Scientist: The target is an HMA domain-containing protein from Pseudomonadota: MSETLDVKVEGMSCGGCSSRLEKALLEIPGVTDVKASHETGDVRVTTDGAAVPRAALETVIEETGFDIARG

The starting binder is an antibody Fv, numbered sequentially along each chain: VH: EVQLVQSGAEVKKPGSSVKVSCKASGGIFKNYPISWVRQAPGQGLEWMGVIRPLKGTANYAQKFQGRVTITADESTSTAYMELSSLRSEDTAVYYCARDDVPYSPTNLHYWGQGTLVTVSS VL: NFMLTQPHSVSESPGKTVTISCTRSSGSKKISLVQWYQQRPGSAPTTVIYEGDKRPSGVPDRFSGSIDSSSNSASLTISGLKTEDEADYYCQSYNYVSRYSVFGGGTKLTVL

Structure prediction before any mutation:
């Protein structure tokens, strides 16, 4: 059963930046699709039903050079 | 104008420790993870670990876990790599490196000049 | 942990084209964000390709990178080979989940 997870990201300023983040997130086990918008900072992650911890998504986002929008 | 300047060559005996420094200039020091890579004579590049000064956390290659400690001193903009229980196989050039992108340890765009560590009886 | 496998050596004549491969050992994960470094004797490595296919400023456009998802490999292609391209070439990829980097074993390029 596929599931979606949404995260708001800061610092993603261009299409090249969103593409880098999408490719990095696709390396997480269970992730099947990623849609990242540099225009809005919205990132939608689709999984194959495997439990993908939100912390794993946040780690990859930070490791690619971006911040999680909070607050 | 990013520069990574490392400490000088060292000669060490087996069983001792070495601590190599890497002074970084250009950008806000704490925003840039510093990675350590070594190269034994005639061999390839080998990743040792990384320090994230902003988070105060380090990650190490499993091969070096327990023997390596990587640290950073924000007040001097300097990263350190300490390798203990030295063996002759640890003879290598040790490099520090960092990315051009803040917070990211992935692309090692800037490299220090290298520090030769020789371990011999 | 995964491995990156490169040929030990490649050679080609000036003016020709060479391709150096970098294959990821793990079967389920797609290689995508690969860096390529050039290292001349006695020098620190320098980046010639990052993030699979991007060139840093100052790197000639005869250097290009590509990803082949079906073979789970990256390639560095150097066209119009020059004698100064003779060097060791390393691929590298970062594991974002486990926070470690892996280098390929390196490829010695000889320009005959």
């Amino acid at each position: 059963m596929s599931e979606t997870l949404d995260v708001k990201v800061e610092g993603m300023s261009c299409g090249g930046c969103s593409s880098r983040l999408e490719k990095a997130l696709l390396e997480i086990p269970g992730v099947t699709d990623v849609k990242a918008s540099h225009e809005t900072g919205d990132v939608r992650v689709t999984t194959d039903g495997a439990a993908v911890p939100r912390a794993a998504l946040e780690t990859v986002i930070e490791e690619t050079g971006f911040d999680i929008a909070r607050g | 104008e990013v520069q990574l300047v490392q400490s000088g060559a060292e000669v060490k005996k087996p069983g001792s420790s070495v601590k190599v420094s890497c002074k970084a200039s250009g950008g806000i020091f704490k925003n840039y993870p510093i990675s350590w890579v070594r190269q034994a004579p005639g061999q390839g590049l080998e990743w040792m670990g990384v320090i994230r000064p902003l988070k105060g956390t380090a990650n190490y290659a499993q091969k070096f876990q327990g023997r390596v400690t990587i640290t950073a001193d924000e007040s001097t903009s300097t990263a350190y790599m300490e390798l203990s229980s030295l063996r002759s196989e640890d003879t290598a050039v040790y490099y520090c490196a960092r990315d051009d992108v803040p917070y990211s340890p992935t692309n090692l765009h800037y490299w220090g000049q290298g520090t030769l560590v020789t371990v011999s009886s | 942990n995964f491995m990156l496998t490169q040929p030990h050596s490649v050679s080609e004549s000036p003016g020709k084209t060479v391709t150096i491969s970098c294959t990821r050992s793990s079967g389920s994960k797609k290689i995508s964000l690969v860096q390529w470094y050039q290292q001349r004797p006695g020098s620190a490595p320098t980046t010639v390709i990052y993030e699979g296919d991007k060139r840093p400023s100052g790197v000639p456009d005869r250097f290009s990178g590509s990803i082949d998802s079906s073979s789970n490999s990256a390639s560095l292609t150097i066209s119009g080979l020059k004698t100064e391209d003779e060097a060791d070439y390393y691929c590298q990829s970062y594991n974002y989940v486990s926070r470690y980097s892996v280098f390929g074993g390196g490829t010695k390029l000889t320009v005959l």

Where do they meet?

Colleague: On the target's helices and adjoining loops. Heavy R52, S104 and P105 and light Y94, Y96 and R99 surround target E63. Heavy K55 pairs with target E62, light E51 pairs with target R20, and light L33 rests against target R20, K23 and A24. All structures and binding outcomes here are predictions from a modeled interface, not measurements.

Scientist: The first step changes light G to D at position 52 and light Y to F at position 96. Is that a stronger binder?

Colleague: Yes, predicted stronger, so it becomes the template, the best design so far, on which we build. Light D52 forms a salt bridge with target K23, where glycine had no steady contact. Light F96 keeps tyrosine's packing against target A24, V60, E63 and T64. The bridge is a plausible cause, but both replacements arrive together.

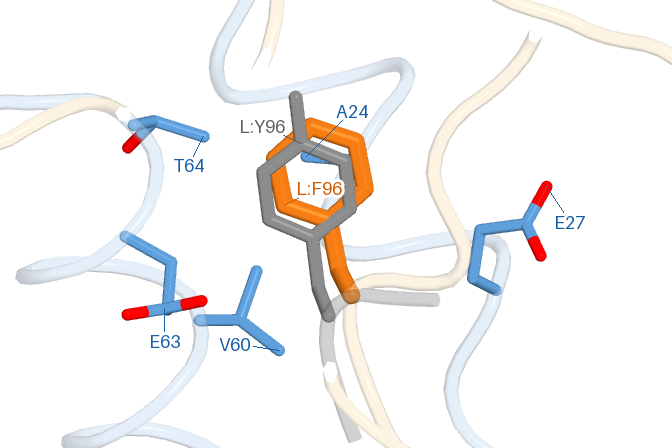
Light Y to F at position 96, old side chain gray and new orange, with target A24, E27, V60, E63 and T64 blue. The close-ups each come from a single predicted structure, whose polar contacts are dashed; the discussion ignores those that don't recur across predictions.

Scientist: Is a variant with light K to Y at position 29, L to D at 33 and D to H at 52 predicted to bind better?

Colleague: No, predicted far worse, with no reliable pose. Light K29 met target L26 and E27, light L33 supplied nonpolar packing, and light D52 paired with target K23. Any of these could matter.

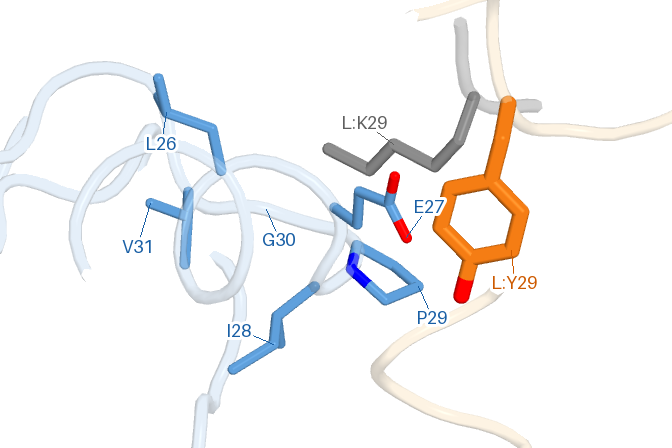
Light K to Y at position 29, with target L26 through V31.

Scientist: Gain, loss or no change from heavy P to D at position 105 and light D to R at 52?

Colleague: A large predicted loss, and the binder's placement is uncertain. Repulsion is plausible twice: an acid replaces the proline against target E63, and a base replaces the partner of target K23.

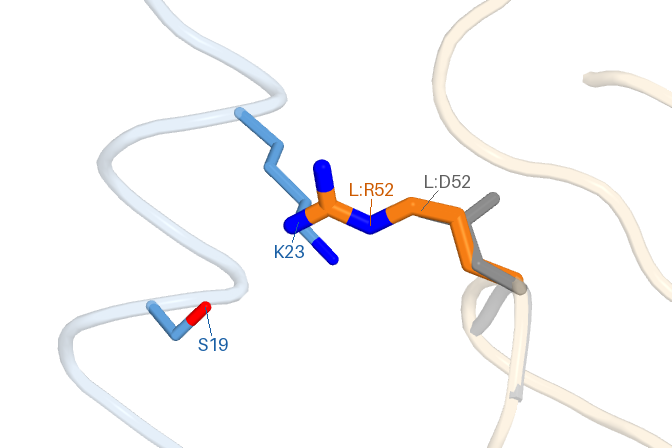
Light D to R at position 52, overlaid on the earlier pose beside target S19 and K23.

Scientist: Would it bind better or worse after heavy S to T at position 104, light Y to R at 94 and light R to Y at 99?

Colleague: Far worse, by prediction, with no dependable structure. All three original residues made hydrogen bonds or a salt bridge with target E63, so the replacements probably disturb that cluster.

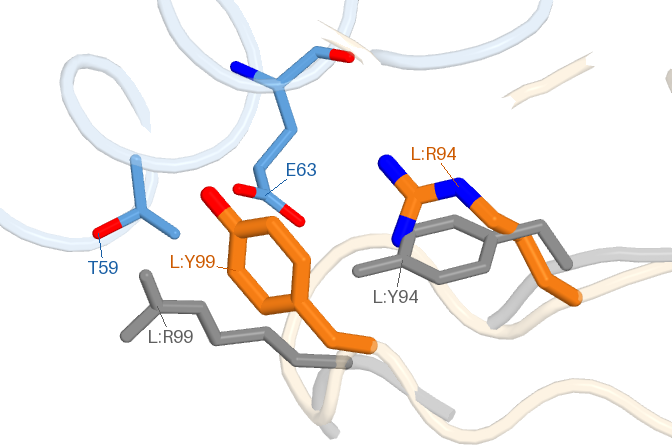
Light R to Y at position 99 and Y to R at 94, overlaid on the earlier pose beside target T59 and E63.

Scientist: Do heavy V to E at position 101, heavy Y to K at 103 and light N to K at 95 make a stronger binder?

Colleague: Yes, predicted stronger, and this is the new template. Heavy E101 bridges to target R20, which valine only grazed. Heavy K103 trades tyrosine's packing on target G65 for a salt bridge with target D67. Light K95 brushes target E27, where asparagine had no steady contact. The step cannot apportion the credit.

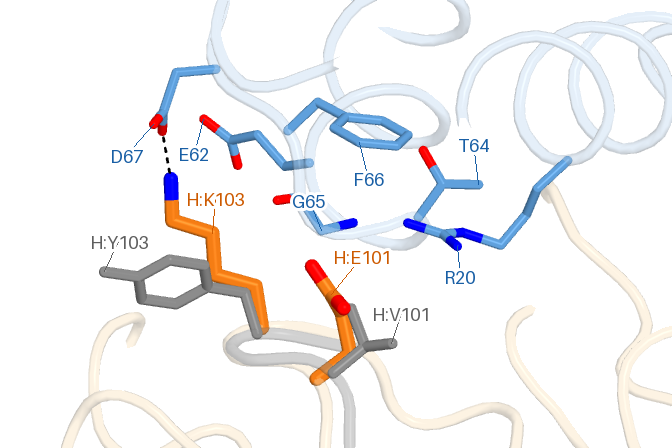
Heavy Y to K at position 103 and V to E at 101, with target R20, G65 and D67.

Scientist: Is binding predicted to improve with heavy K to R at position 103, heavy T to Y at 106 and light L to N at 33?

Colleague: No, predicted far worse, without a trustworthy pose. The bridge from heavy K103 to target D67 and the packing of light L33 are both at risk, and tyrosine may crowd target E63, which heavy T106 only skimmed.

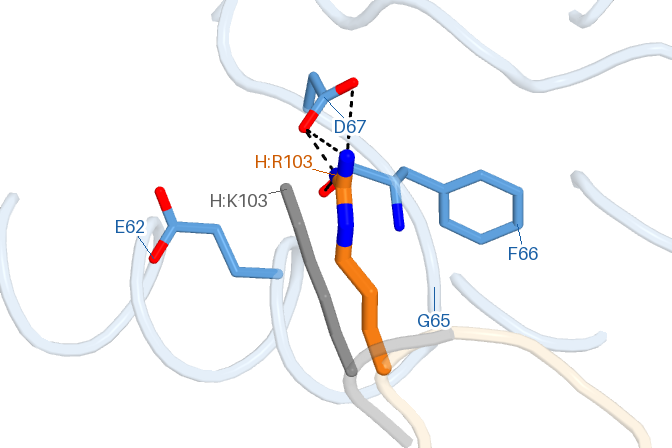
Heavy K to R at position 103, with target E62, G65, F66 and D67.

Scientist: Gain or loss from heavy I to Y at position 34, S to H at 104 and T to W at 106?

Colleague: A large computed loss, and no convincing complex. Heavy I34 had no steady target contact, but heavy S104 bonded to the backbone of target E63, with heavy T106 nearby. Bulky rings may not fit there.

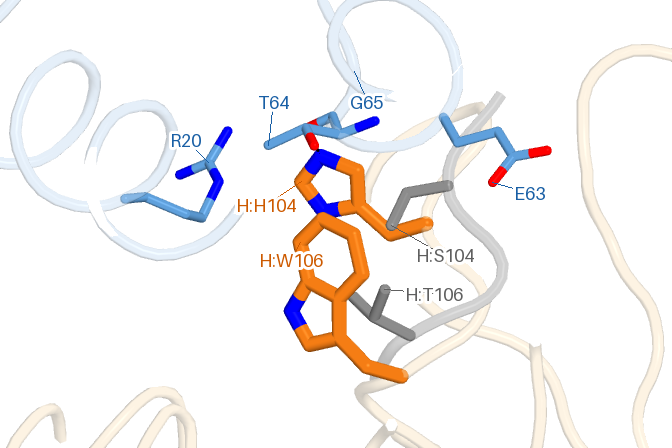
Heavy S to H at position 104 and T to W at 106, with target R20, E63, T64 and G65.

Scientist: Better or worse after light D to G at position 52 alone?

Colleague: Worse, the prediction says. The salt bridge to target K23 disappears and glycine offers nothing instead, which supports a real contribution from the aspartate in the first step.

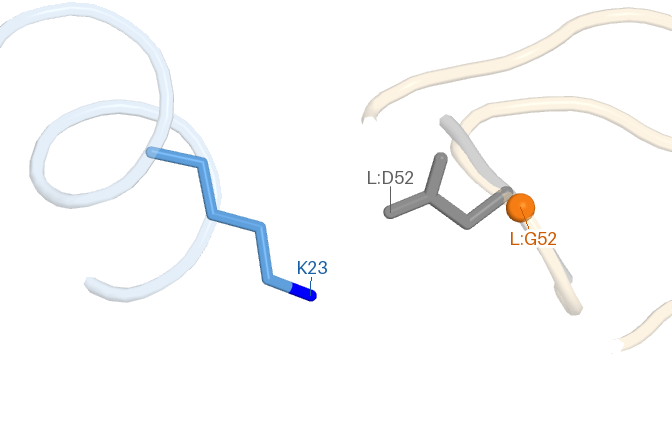
Light D to G at position 52, with target K23.

Scientist: Does light L to V at position 33 give a stronger binder?

Colleague: No, predicted weaker. Leucine spans target R20, K23 and A24, while the shorter valine reaches only K23. Light K95 and V97 gain contacts with target E27, but light K29 loses its hold nearby. Being nonpolar seems insufficient without the reach.

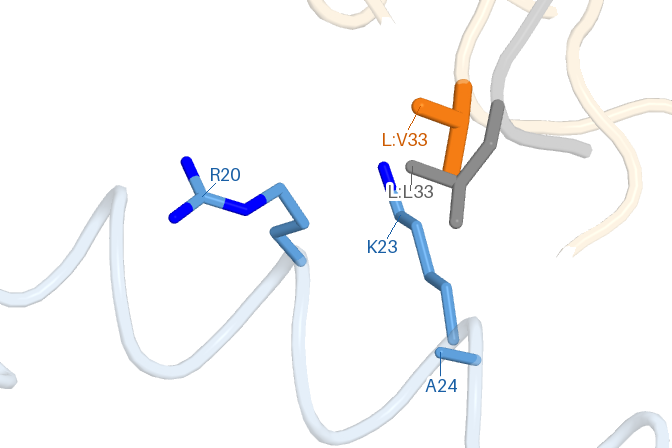
Light L to V at position 33, with target R20, K23 and A24.

Scientist: Is light L to N at position 33 predicted to be the better binder?

Colleague: No, predicted far worse, with no reliable placement. Asparagine is near leucine's size but polar, so it probably suits target A24 and the hydrocarbon stems of target R20 and K23 poorly. It could alone account for the earlier loss that included it.

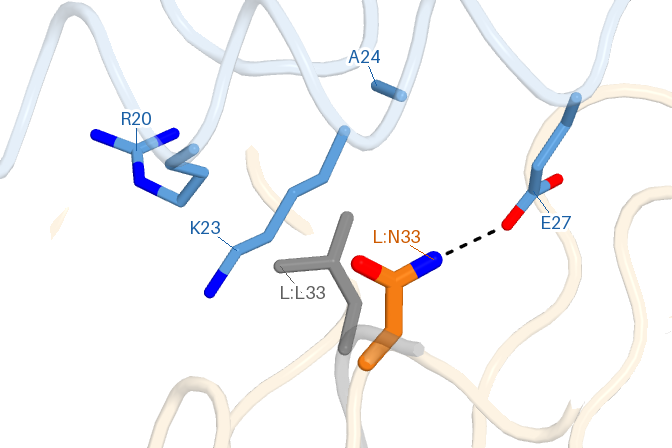
Light L to N at position 33, with target R20, K23, A24 and E27.

Scientist: Gain, loss or no change from light E to D at position 51 and Y to N at 94?

Colleague: A large predicted loss. Light D51 still touches target R20 but loses the salt bridge. Light N94 gives up tyrosine's hydrogen bond and packing with target E63, merely grazing target E27. Both side chains look too short.

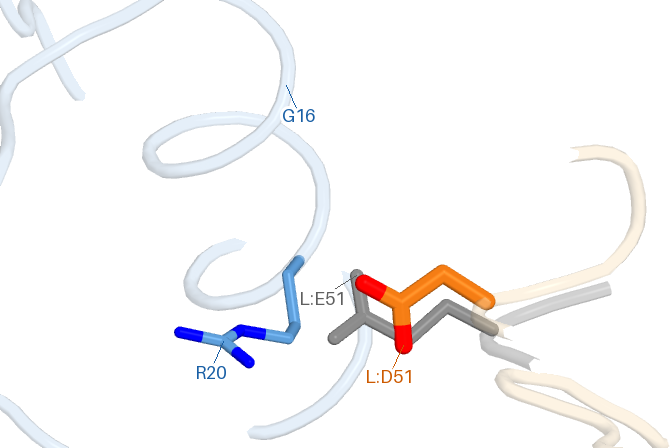
Light E to D at position 51, with target G16 and R20.

Scientist: Would it bind better or worse after heavy E to V at position 101?

Colleague: Better, by prediction, so valine returns in the new template. It forfeits the bridge to target R20 and only brushes target T64 and G65. Elsewhere, heavy K103 and light K29 gain hydrogen bonds to the target backbone at F66 and I28, while light F96 loses one to target E27. The contacts don't clearly explain this, but the earlier gain probably came from glutamate's companion replacements.

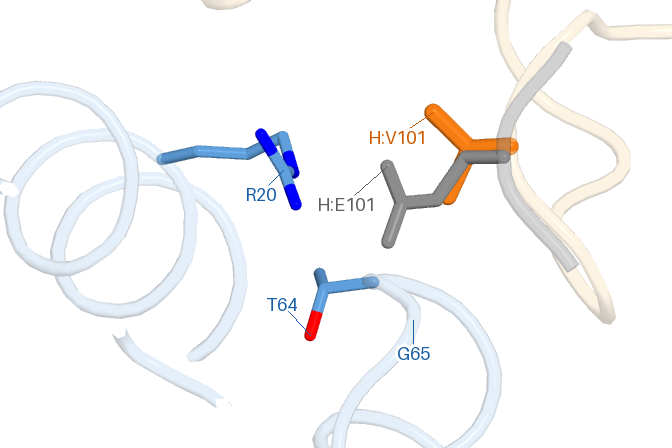
Heavy E to V at position 101, with target R20, T64 and G65.

Scientist: Is the variant with light D to Q at position 52 and F to Y at 96 stronger than the template?

Colleague: No, predicted weaker. Neutral light Q52 touches target K23 without a salt bridge, and light S32 loses contact with that lysine. Light Y96 packs as phenylalanine did, so the missing charge is the likelier cause.

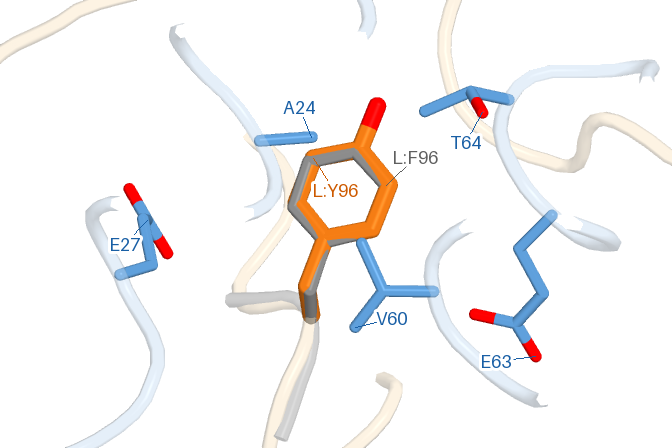
Light F to Y at position 96, with target A24, E27, V60, E63 and T64.

Scientist: Are heavy K to H at position 103 and S to R at 104 predicted to improve binding?

Colleague: No, predicted worse. Heavy H103 still meets target E62 but loses the bonds to target D67 and F66. Heavy R104 exchanges the hydrogen bond to target E63's backbone for packing, and brings positive charge near target R20, which may repel it.

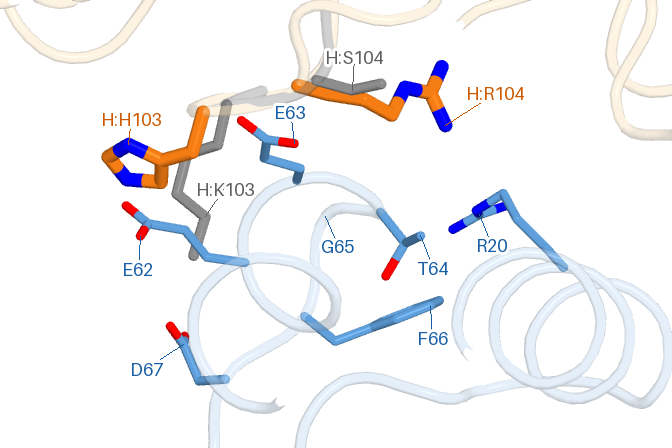
Heavy K to H at position 103 and S to R at 104, with target R20, E62, E63, F66 and D67.

Scientist: Gain or loss from light L to Q at position 33?

Colleague: A large modeled loss. Glutamine hydrogen-bonds to the backbone of target R20, but leucine's packing goes, as does the bond from heavy K103 to target F66. Again, this patch seems to prefer hydrocarbon.

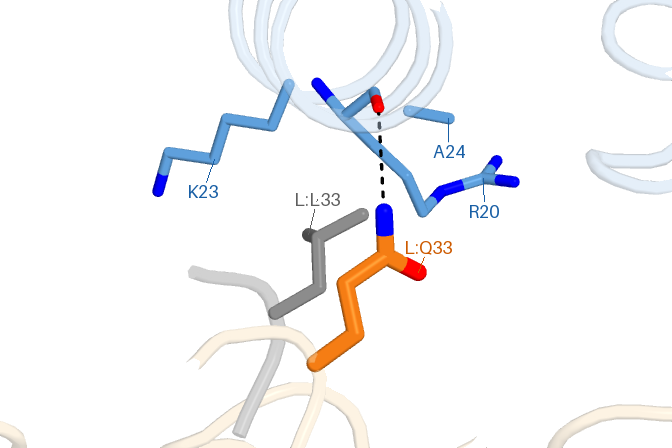
Light L to Q at position 33, with target R20, K23 and A24.

Scientist: Better or worse after light K to F at position 29 and F to N at 96?

Colleague: Worse binding is expected. Light F29 loses lysine's hydrogen bonds to the target backbone at L26, I28 and V31. Light N96 bonds to target E27 and keeps A24, but no longer covers target V60, E63 and T64. Heavy S104 and P105 also lose contacts with target E63. Either replacement could be responsible.

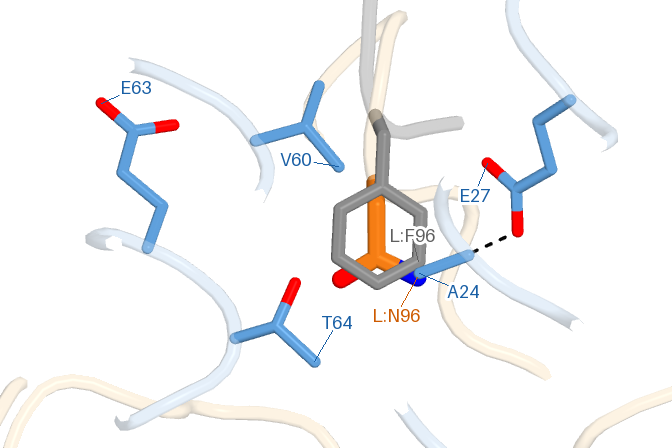
Light F to N at position 96, with target A24, E27, V60, E63 and T64.

Scientist: Do light K to G at position 95 and F to Y at 96 give a stronger binder?

Colleague: Yes, predicted stronger, and both enter the template. Light G95, like lysine, hardly meets target E27. Light Y96 keeps the ring's contacts and adds packing and a backbone hydrogen bond with target E27, which light V97 now also touches, though light R24 loses its bridge there. Glycine may let the loop settle differently, but neither replacement is isolated.

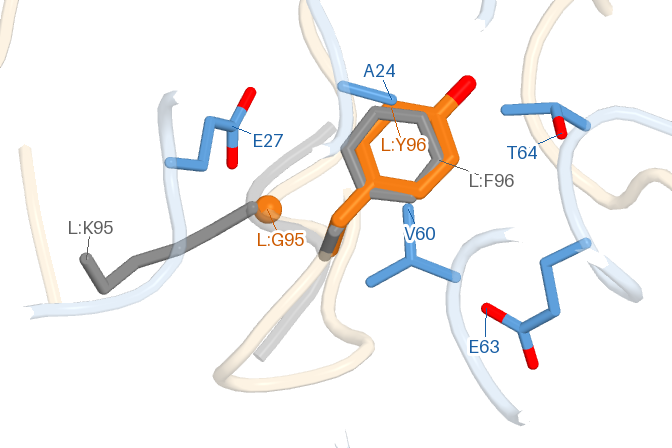
Light F to Y at position 96 and K to G at 95, with target A24, E27, V60, E63 and T64.

Scientist: Is heavy S to N at position 104 with light D to P at 52 predicted to be better?

Colleague: No, predicted far worse. The hydrogen bond to target E63's backbone and the salt bridge to target K23 both dwindle to glancing contacts, and light Y94 stops packing against target E63. Both sides of the site appear to loosen.

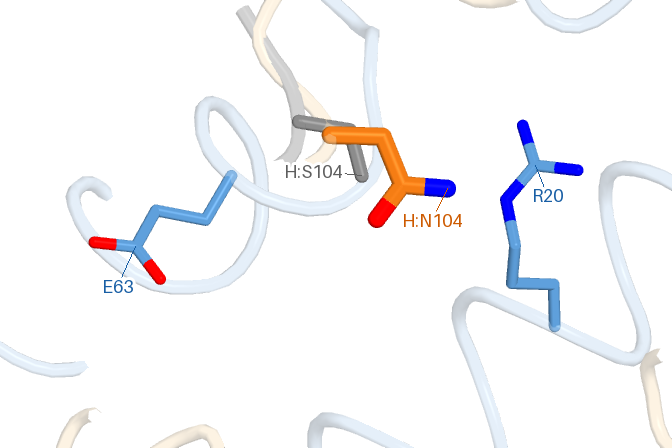
Heavy S to N at position 104, with target R20 and E63.

Scientist: Which design ranks highest overall?

Colleague: The template carrying heavy K103, light D52 and light G95, predicted to bind far better than the start, with a confidently modeled interface: VH: EVQLVQSGAEVKKPGSSVKVSCKASGGIFKNYPISWVRQAPGQGLEWMGVIRPLKGTANYAQKFQGRVTITADESTSTAYMELSSLRSEDTAVYYCARDDVPKSPTNLHYWGQGTLVTVSS VL: NFMLTQPHSVSESPGKTVTISCTRSSGSKKISLVQWYQQRPGSAPTTVIYEDDKRPSGVPDRFSGSIDSSSNSASLTISGLKTEDEADYYCQSYGYVSRYSVFGGGTKLTVL

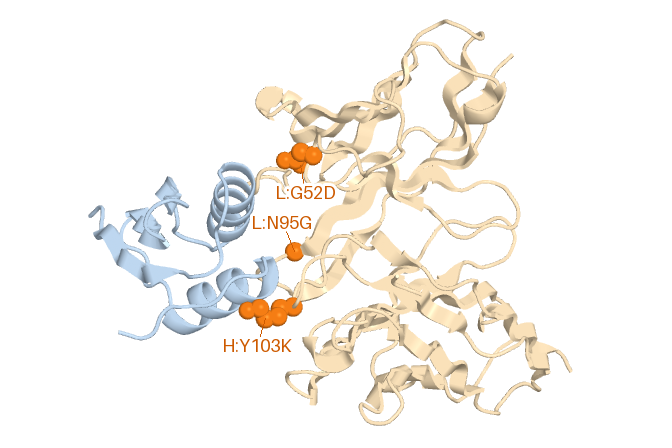
The final complex, target pale blue and binder pale orange, with side chains that differ from the start as orange spheres.

Scientist: What does this target want from a binder?

Colleague: The predictions favor matched charges around nonpolar packing. Light E51 and D52 supply acids for target R20 and K23, while heavy K55, R52 and K103 supply bases for target E62, E63 and D67. Target E63 also takes light Y94 and R99, heavy P105 and a small hydrogen-bonding serine at heavy 104. Packing is best served by leucine at light 33 and an aromatic ring at light 96, in the top design a tyrosine following glycine.

They disfavor polar or shorter residues at light 33, losing the acid at light 52, and shortening light 51 and 94 together. Larger residues at heavy 104 always rank lower, though only in combination with other replacements. An extra salt bridge is no guarantee either: at heavy 101, valine ranks above a glutamate that makes one.